How can a small protein hold on to a helical surface where charged and greasy side chains lie side by side? The site considered here, on a bacterial toxin, sets arginine, lysine and glutamate among leucines, an isoleucine and aromatic rings. A binder has to cover the nonpolar parts while leaving the charges either paired or open to water.

Target sequence: MMAYTLVISPVARDDLKQIYQYGALNWGISRATSYLEHIKEQLWHLTEHPEMGVMRDELLPAMRSLSVDSHVVFYRLQELQVQIVRVLHARQDPQLHIK

Starting binder, 85 residues: MSRRERFYRLAERAYRLALRVLERAGGTPQASEVAEIVADAYLTMLDLRDPTFPGFSEADVERVRRYLRRLVELREEVREARRAA

Backbone model:
């Protein structure tokens, strides 16, 4: 198995912090913490199965996406890295947020 | 204790303190900032448990140290905000 590493961009890290802030303030700490942990588990699974996401070349070359509950993870595979570009709510238009 | 494990314990201290402050911060102006600190500390802990994580800098460590100092201030601000309510 090729050893992929997980790299979370600064912008994607901010996305995750905002997801937590929203959840903690609206749904409570326990649910928000579980949700953030679930997202991180899915990001880790991408290092084991890096091609499991849907190809999204229309957004940027080599872009892929993976749905996680109410959010979509946008990532690229480069240099044996799963590079997390954004984590957006499923209702957000990725064209407005990725470029 | 290794440098990585010392940093993990530092992040864990920040995370646990931030959670305690957040539990009392509901309805205060400080809640948003405390929640951001909770998230960043928790993500730092998850990174440090991940064997594929490429590494961290002294700036990362200093950021978490600043969180601990800021949380002491935020705890008092939350106490004052709750007294005024």
């Amino acid at each position: 198995m090729m050893a992929y590493t997980l790299v979370i961009s600064p912008v994607a890290r901010d996305d995750l912090k905002q997801i937590y802030q929203y959840g903690a303030l609206n749904w409570g700490i326990s649910r928000a913490t579980s949700y953030l942990e679930h997202i991180k588990e899915q990001l880790w699974h991408l290092t084991e199965h890096p091609e499991m996401g849907v190809m999204r070349d229309e957004l940027l070359p080599a872009m892929r996406s993976l749905s996680v509950d109410s959010h979509v993870v946008f990532y690229r595979l480069q240099e044996l890295q799963v590079q997390i570009v954004r984590v957006l709510h499923a209702r957000q238009d990725p064209q407005l947020h990725i470029k | 204790m290794s440098r990585r494990e010392r940093f993990y314990r530092l992040a864990e201290r920040a995370y646990r303190l931030a959670l305690r402050v957040l539990e009392r911060a509901g309805g205060t102006p400080q809640a948003s900032e405390v929640a951001e600190i909770v998230a960043d500390a928790y993500l730092t802990m998850l990174d440090l448990r991940d064997p594929t994580f490429p590494g961290f800098s002294e700036a990362d460590v200093e950021r978490v140290r600043r969180y601990l100092r800021r949380l002491v201030e935020l705890r008092e601000e939350v106490r004052e905000a709750r007294r005024a309510a």

All the structures and outcomes described here come from computed models and an assessment of their interfaces, not from measurement.

The starting binder meets the toxin mainly through its second helix. Its Glu36, Asp40 and Asp47 form salt bridges, while its Val38, Ala39, Tyr42, Leu43 and Leu46 supply packing. Each step edits the parent, the best design so far, and is compared with it.

Step 1 makes Leu22Met and Glu36Ser, and the binder's predicted affinity slips. In the first helix, methionine keeps leucine's contact with target Ile29 and also reaches Ala24. Serine, however, gives up glutamate's salt bridge to target Lys17 and most of its packing against Lys17 and Gln21. Either edit could be responsible, and neither is kept.

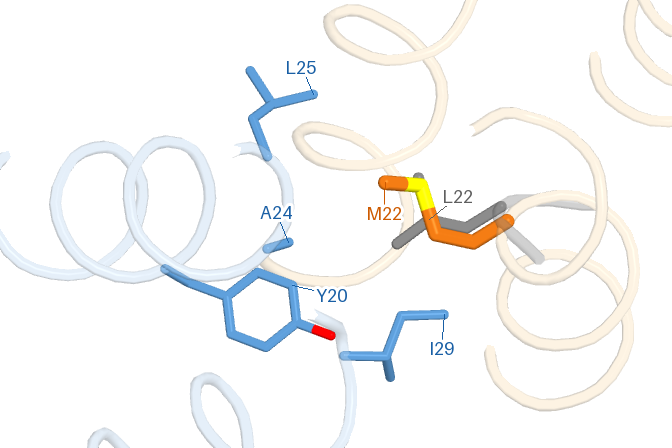
Leu22Met, with the old side chain in gray, the new one in orange, and target Tyr20, Ala24, Leu25 and Ile29 in blue. The close-ups each come from a single predicted structure, whose polar contacts are dashed; the discussion ignores those that don't recur across predictions.

With Leu22Glu and Ala39Leu in step 2, the binder is predicted to grip the target far worse. The variant has no reliable pose, so only the parent's contacts offer clues. One edit puts a charge where leucine met the nonpolar target Ile29, and the other enlarges a methyl group already resting on target Lys17 and Tyr20. The parent stays.

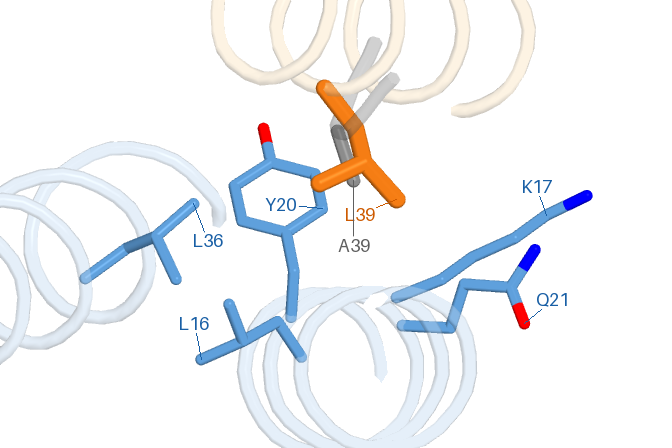
Ala39Leu beside target Leu16, Lys17, Tyr20 and Gln21.

The way I see it, step 3's pairing of Ala31Trp and Asp47Trp is a large loss for predicted binding. Both rings find surfaces: Trp31 lies against target Ala24 and Leu25, and Trp47 against target Ile8, Arg13 and Lys40. But Asp47's salt bridges to Arg13 and Lys40 vanish, as does binder Glu36's packing on target Gln21. The added contact apparently cannot repay those losses.

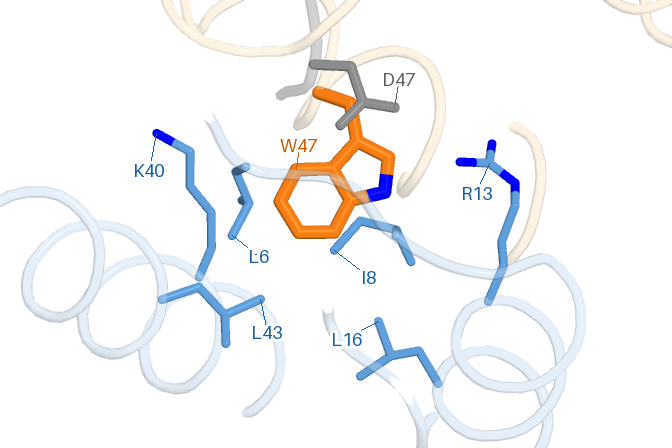
Asp47Trp with target Ile8, Arg13, Leu16 and Lys40.

With Asp40Gly and Thr44Val in step 4, the binder likely ranks far below the parent in computed affinity. Asp40 had a salt bridge and a backbone hydrogen bond to target Arg13, and Thr44 added another hydrogen bond. Glycine only grazes target Lys17, and valine, lacking a hydroxyl, finds no lasting partner. Abandoning the arginine plausibly explains the drop, though glycine may also loosen the helix.

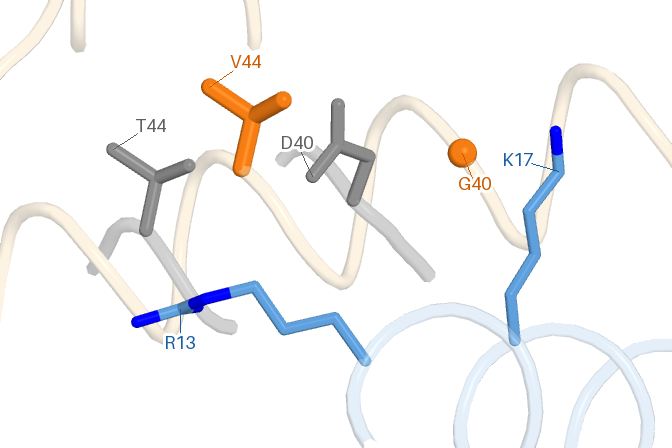
Asp40Gly and Thr44Val opposite target Arg13 and Lys17.

Step 5 makes Ala39Lys alone, and in silico the variant's affinity declines sharply relative to the parent. No dependable arrangement of the complex emerges. Alanine fits against target Lys17 and Tyr20, so a long, positive side chain may both crowd that spot and repel the target's lysine.

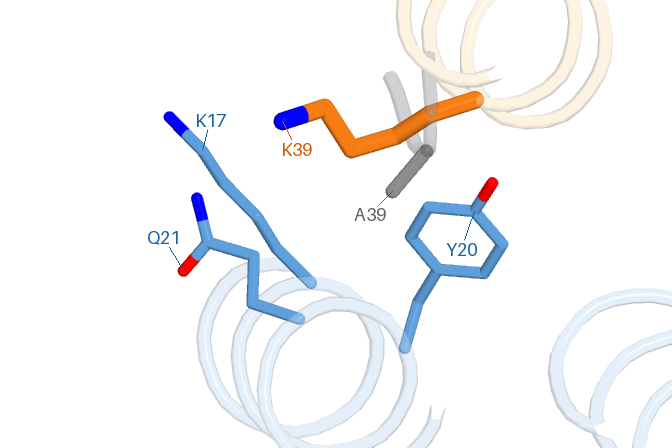
Ala39Lys near target Lys17, Tyr20 and Gln21.

With Ala39Thr and Asp47Glu in step 6, the modelled association seems to deteriorate badly. Threonine adds a branch where alanine met target Lys17 and Tyr20, while glutamate lengthens the acid that paired with target Arg13 and Lys40. The pose is too uncertain to reveal new contacts, and this step cannot separate the two effects.

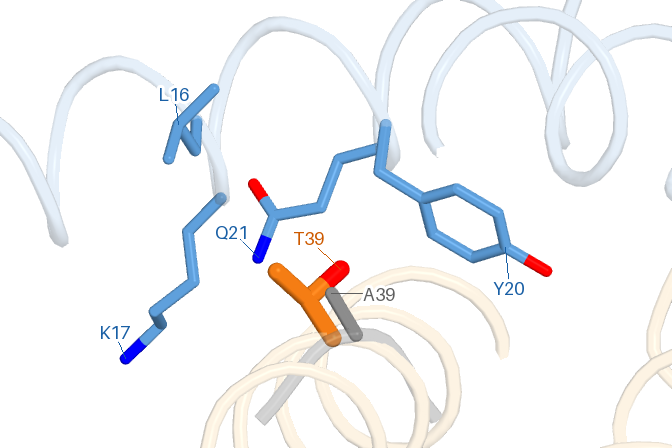
Ala39Thr alongside target Leu16, Lys17, Tyr20 and Gln21.

Where Glu23Met is made, in step 7, predicted affinity is preserved. Both side chains merely brush target Ile29 from the first helix, which suggests that the position is too peripheral for this swap to matter. The starting design remains the parent.

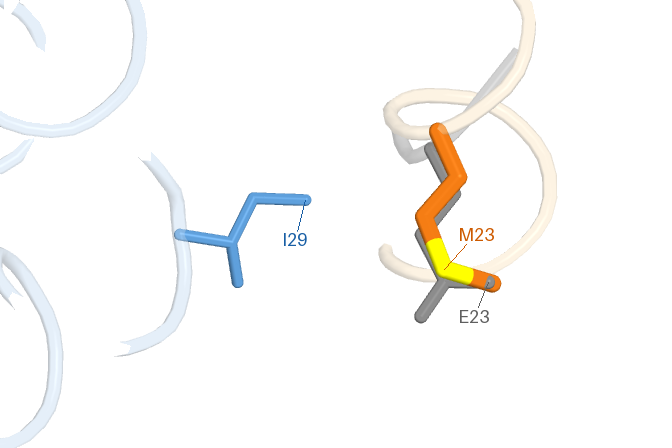
Glu23Met and target Ile29.

With Ala39Trp and Pro54Tyr in step 8, the binder is expected to grip the target far worse. The variant cannot be placed with confidence. In the parent, Pro54 sits in a loop and hardly reaches target Leu6, whereas Ala39 lies directly against the target helix. A bulky indole at position 39 is therefore the likelier problem, although the loop edit may contribute.

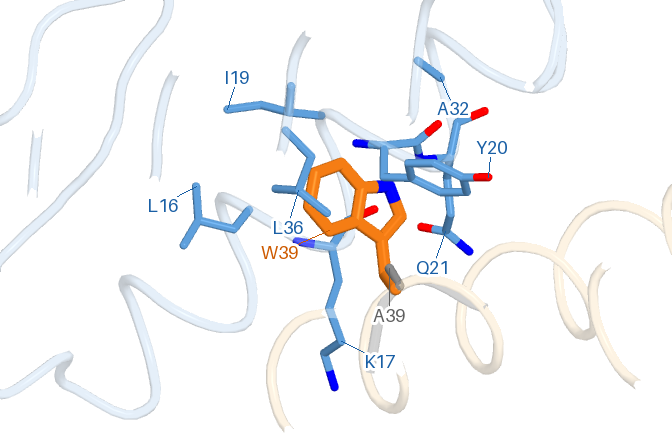
Ala39Trp, with the variant laid onto the parent's pose, among target Leu16, Lys17, Tyr20 and Leu36.

Step 9 brings Asp47Asn and Asp50Asn, which I read as a loss for predicted binding. Asn47 offers a hydrogen bond to target Lys40 in place of salt bridges to Arg13 and Lys40, while Asn50, in the loop, settles against target Trp44. Neutral amides probably suit this positive region less well than acids do.

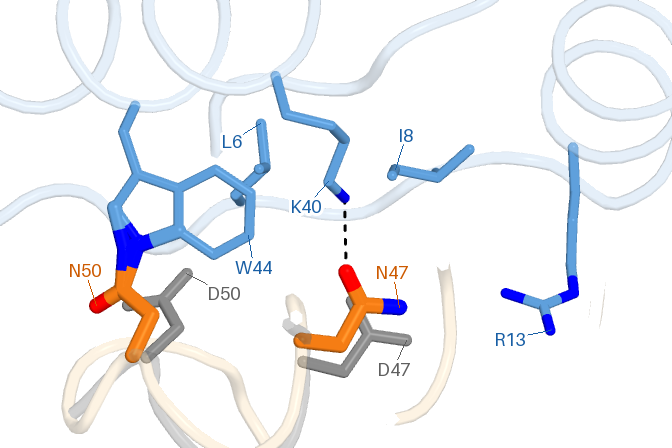
Asp47Asn and Asp50Asn with target Arg13, Lys40 and Trp44.

With Ala39Ile and Asp40Glu in step 10, the binder likely falls far below the parent in modelled affinity. There is no trustworthy pose to inspect. Branched isoleucine may crowd target Lys17 and Tyr20, and the longer acid may disturb the pairing with target Arg13.

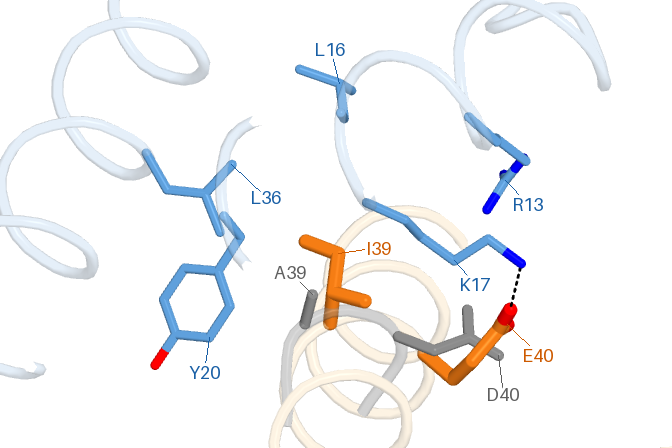
Ala39Ile and Asp40Glu beside target Arg13, Lys17 and Tyr20.

Step 11 makes Ala39Leu by itself, and computed affinity declines steeply relative to the parent. Again the binder finds no convincing placement, so this edit does harm even without the Leu22Glu of step 2. Because leucine is uncharged, size becomes the simplest explanation for all the position 39 results: there seems to be room for little more than a methyl group.

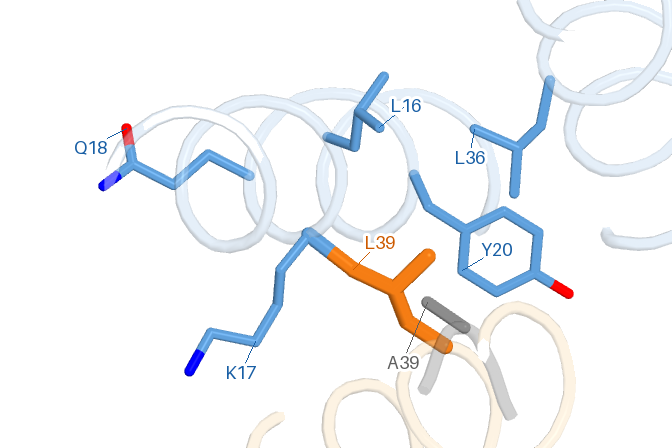
Ala39Leu among target Leu16, Lys17, Tyr20 and Leu36.

With Ser32Asn and Glu36Ser in step 12, the predicted association seems to improve. Asn32 keeps serine's hydrogen bonding to target Gln21, and Ser36 surrenders the salt bridge to target Lys17, so the local contacts do not explain the gain. Elsewhere, binder Tyr15 gains a hydrogen bond to target Tyr20, binder Tyr42 meets the same ring, and binder Ala39 reaches target Gln21. Meanwhile binder Val38 leaves Tyr20, and target Arg13 loses Leu43's packing and its backbone hydrogen bond with Asp40.

The binder may have settled into a better overall fit. Glu36Ser also appeared in step 1, with the opposite outcome, and neither edit here can take sole credit. Both pass into the new parent.

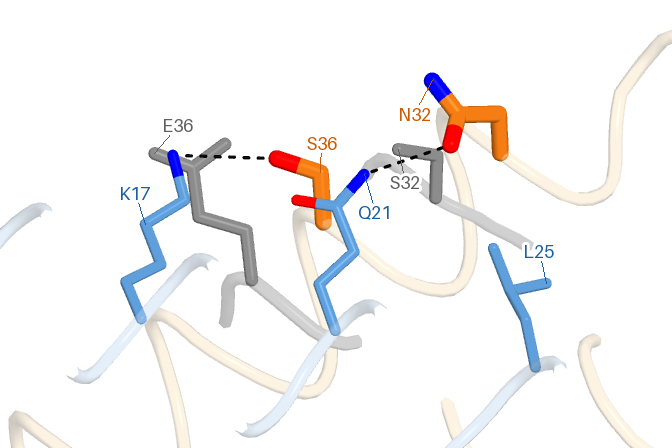
Ser32Asn and Glu36Ser near target Lys17, Gln21 and Leu25.

Where Ala35Thr and Asp47Trp are made, in step 13, predicted affinity falls a long way. Thr35 retains the contact with target Leu25 and adds Gln21. Trp47 trades the salt bridge to target Arg13 for packing against Ile8 and Leu16. Binder Leu46 gains contact with target Leu36 and Lys40, but binder Tyr15 loses its hydrogen bond. As in step 3, extra packing appears a poor substitute for polar partners, and both edits are dropped.

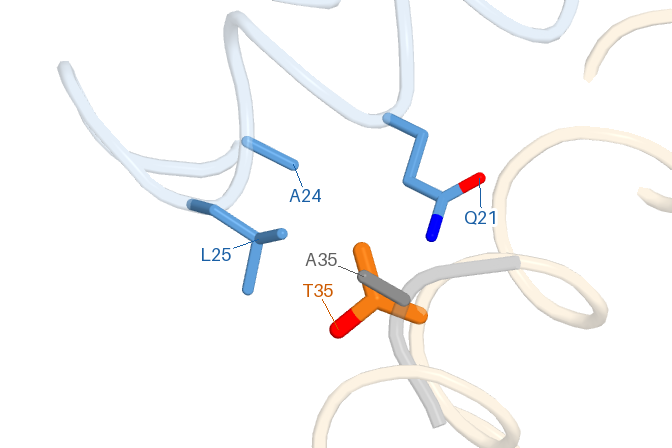
Ala35Thr with target Gln21, Ala24 and Leu25.

With Asp47Glu alone in step 14, the binder is predicted to grip the target better. Glutamate preserves the salt bridge to target Arg13 and also lies against that residue, while binder Leu43 regains its own contact with the arginine. The extra methylene seems to add packing without sacrificing charge. This points to Ala39Thr as the trouble in step 6, although the parent was different then. Glu47 is carried forward.

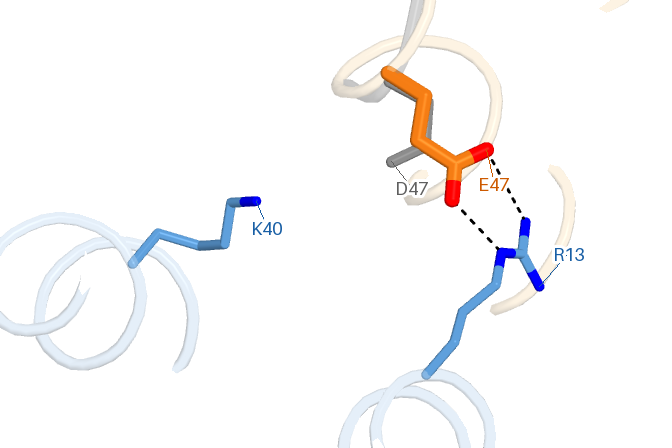
Asp47Glu opposite target Arg13 and Lys40.

As I see it, step 15's Val38Leu and Leu46Lys are together a gain for predicted binding. Leucine rests on target Tyr20, as valine does in the current parent, and may fit the ring better. Lys46 only skims target Glu37 and Lys40, much as Leu46 did, and binder Leu22 loses its contact with target Ile29. These contacts do not clearly account for the gain or assign it to either edit. Both join the parent.

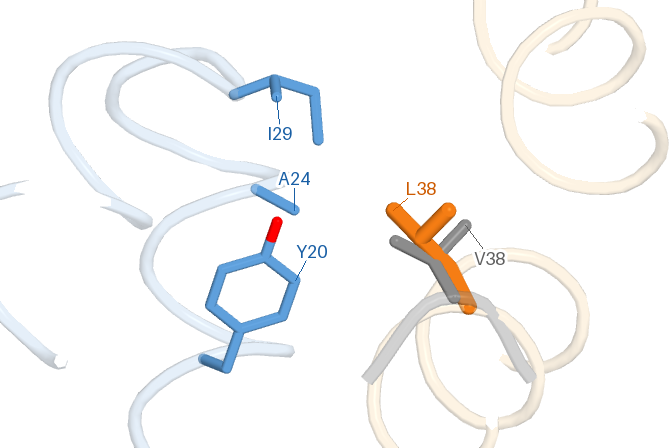
Val38Leu beside target Tyr20, Ala24 and Ile29.

With Leu43Val in step 16, the binder likely ranks below the parent in predicted affinity. Valine still touches target Arg13 and Lys17 but no longer reaches Leu16. Binder Ser36 also loses a hydrogen bond that it makes to Lys17 in the parent, although binder Tyr15 gains packing against target Tyr20. The shorter side chain probably leaves a nonpolar patch underfilled, and Leu43 stays.

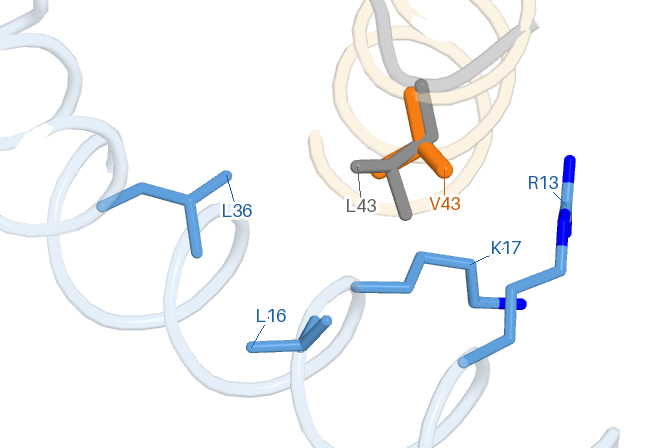
Leu43Val with target Arg13, Leu16, Lys17 and Leu36.

The best design in the series is the step 15 variant, carrying Ser32Asn, Glu36Ser, Val38Leu, Leu46Lys and Asp47Glu. Its interface is modelled with confidence, and its predicted binding is far better than that of the start.

Final sequence: MSRRERFYRLAERAYRLALRVLERAGGTPQANEVASILADAYLTMKELRDPTFPGFSEADVERVRRYLRRLVELREEVREARRAA

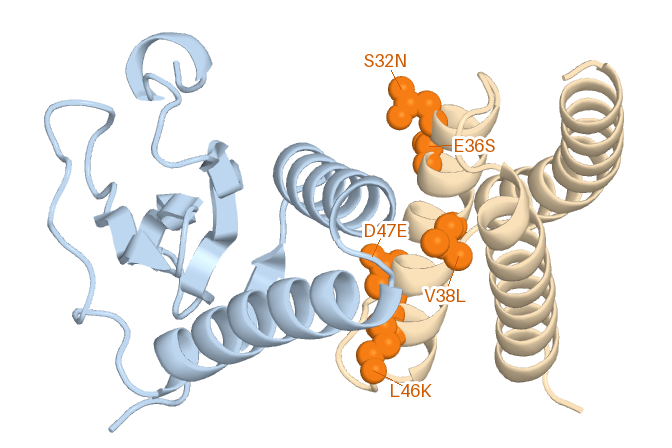
The whole final complex, with the target in pale blue, the binder in pale orange and the side chains that differ from the start as orange spheres.

Against this toxin, the predictions favor a helix that combines a close fit with polar partners for target Arg13. On the binder, that means acids at positions 40 and 47, preferably glutamate at 47, and a hydrogen-bonding threonine at 44. Position 39 is best left as alanine, tucked against target Lys17, Tyr20 and Gln21, while position 43 benefits from leucine's reach toward target Leu16.

The favored design also surrounds target Tyr20 with binder Leu38, Tyr42 and a hydrogen bond from Tyr15, and Tyr42 bonds to target Glu37 as well. The binder's small polar Asn32 and Ser36 meet target Gln21 and Lys17, though they are supported only as a pair, as are Leu38 and Lys46. The predictions argue against enlarging position 39, shortening position 43, or stripping away Arg13's partners, even in exchange for a large aromatic ring that touches more of the target.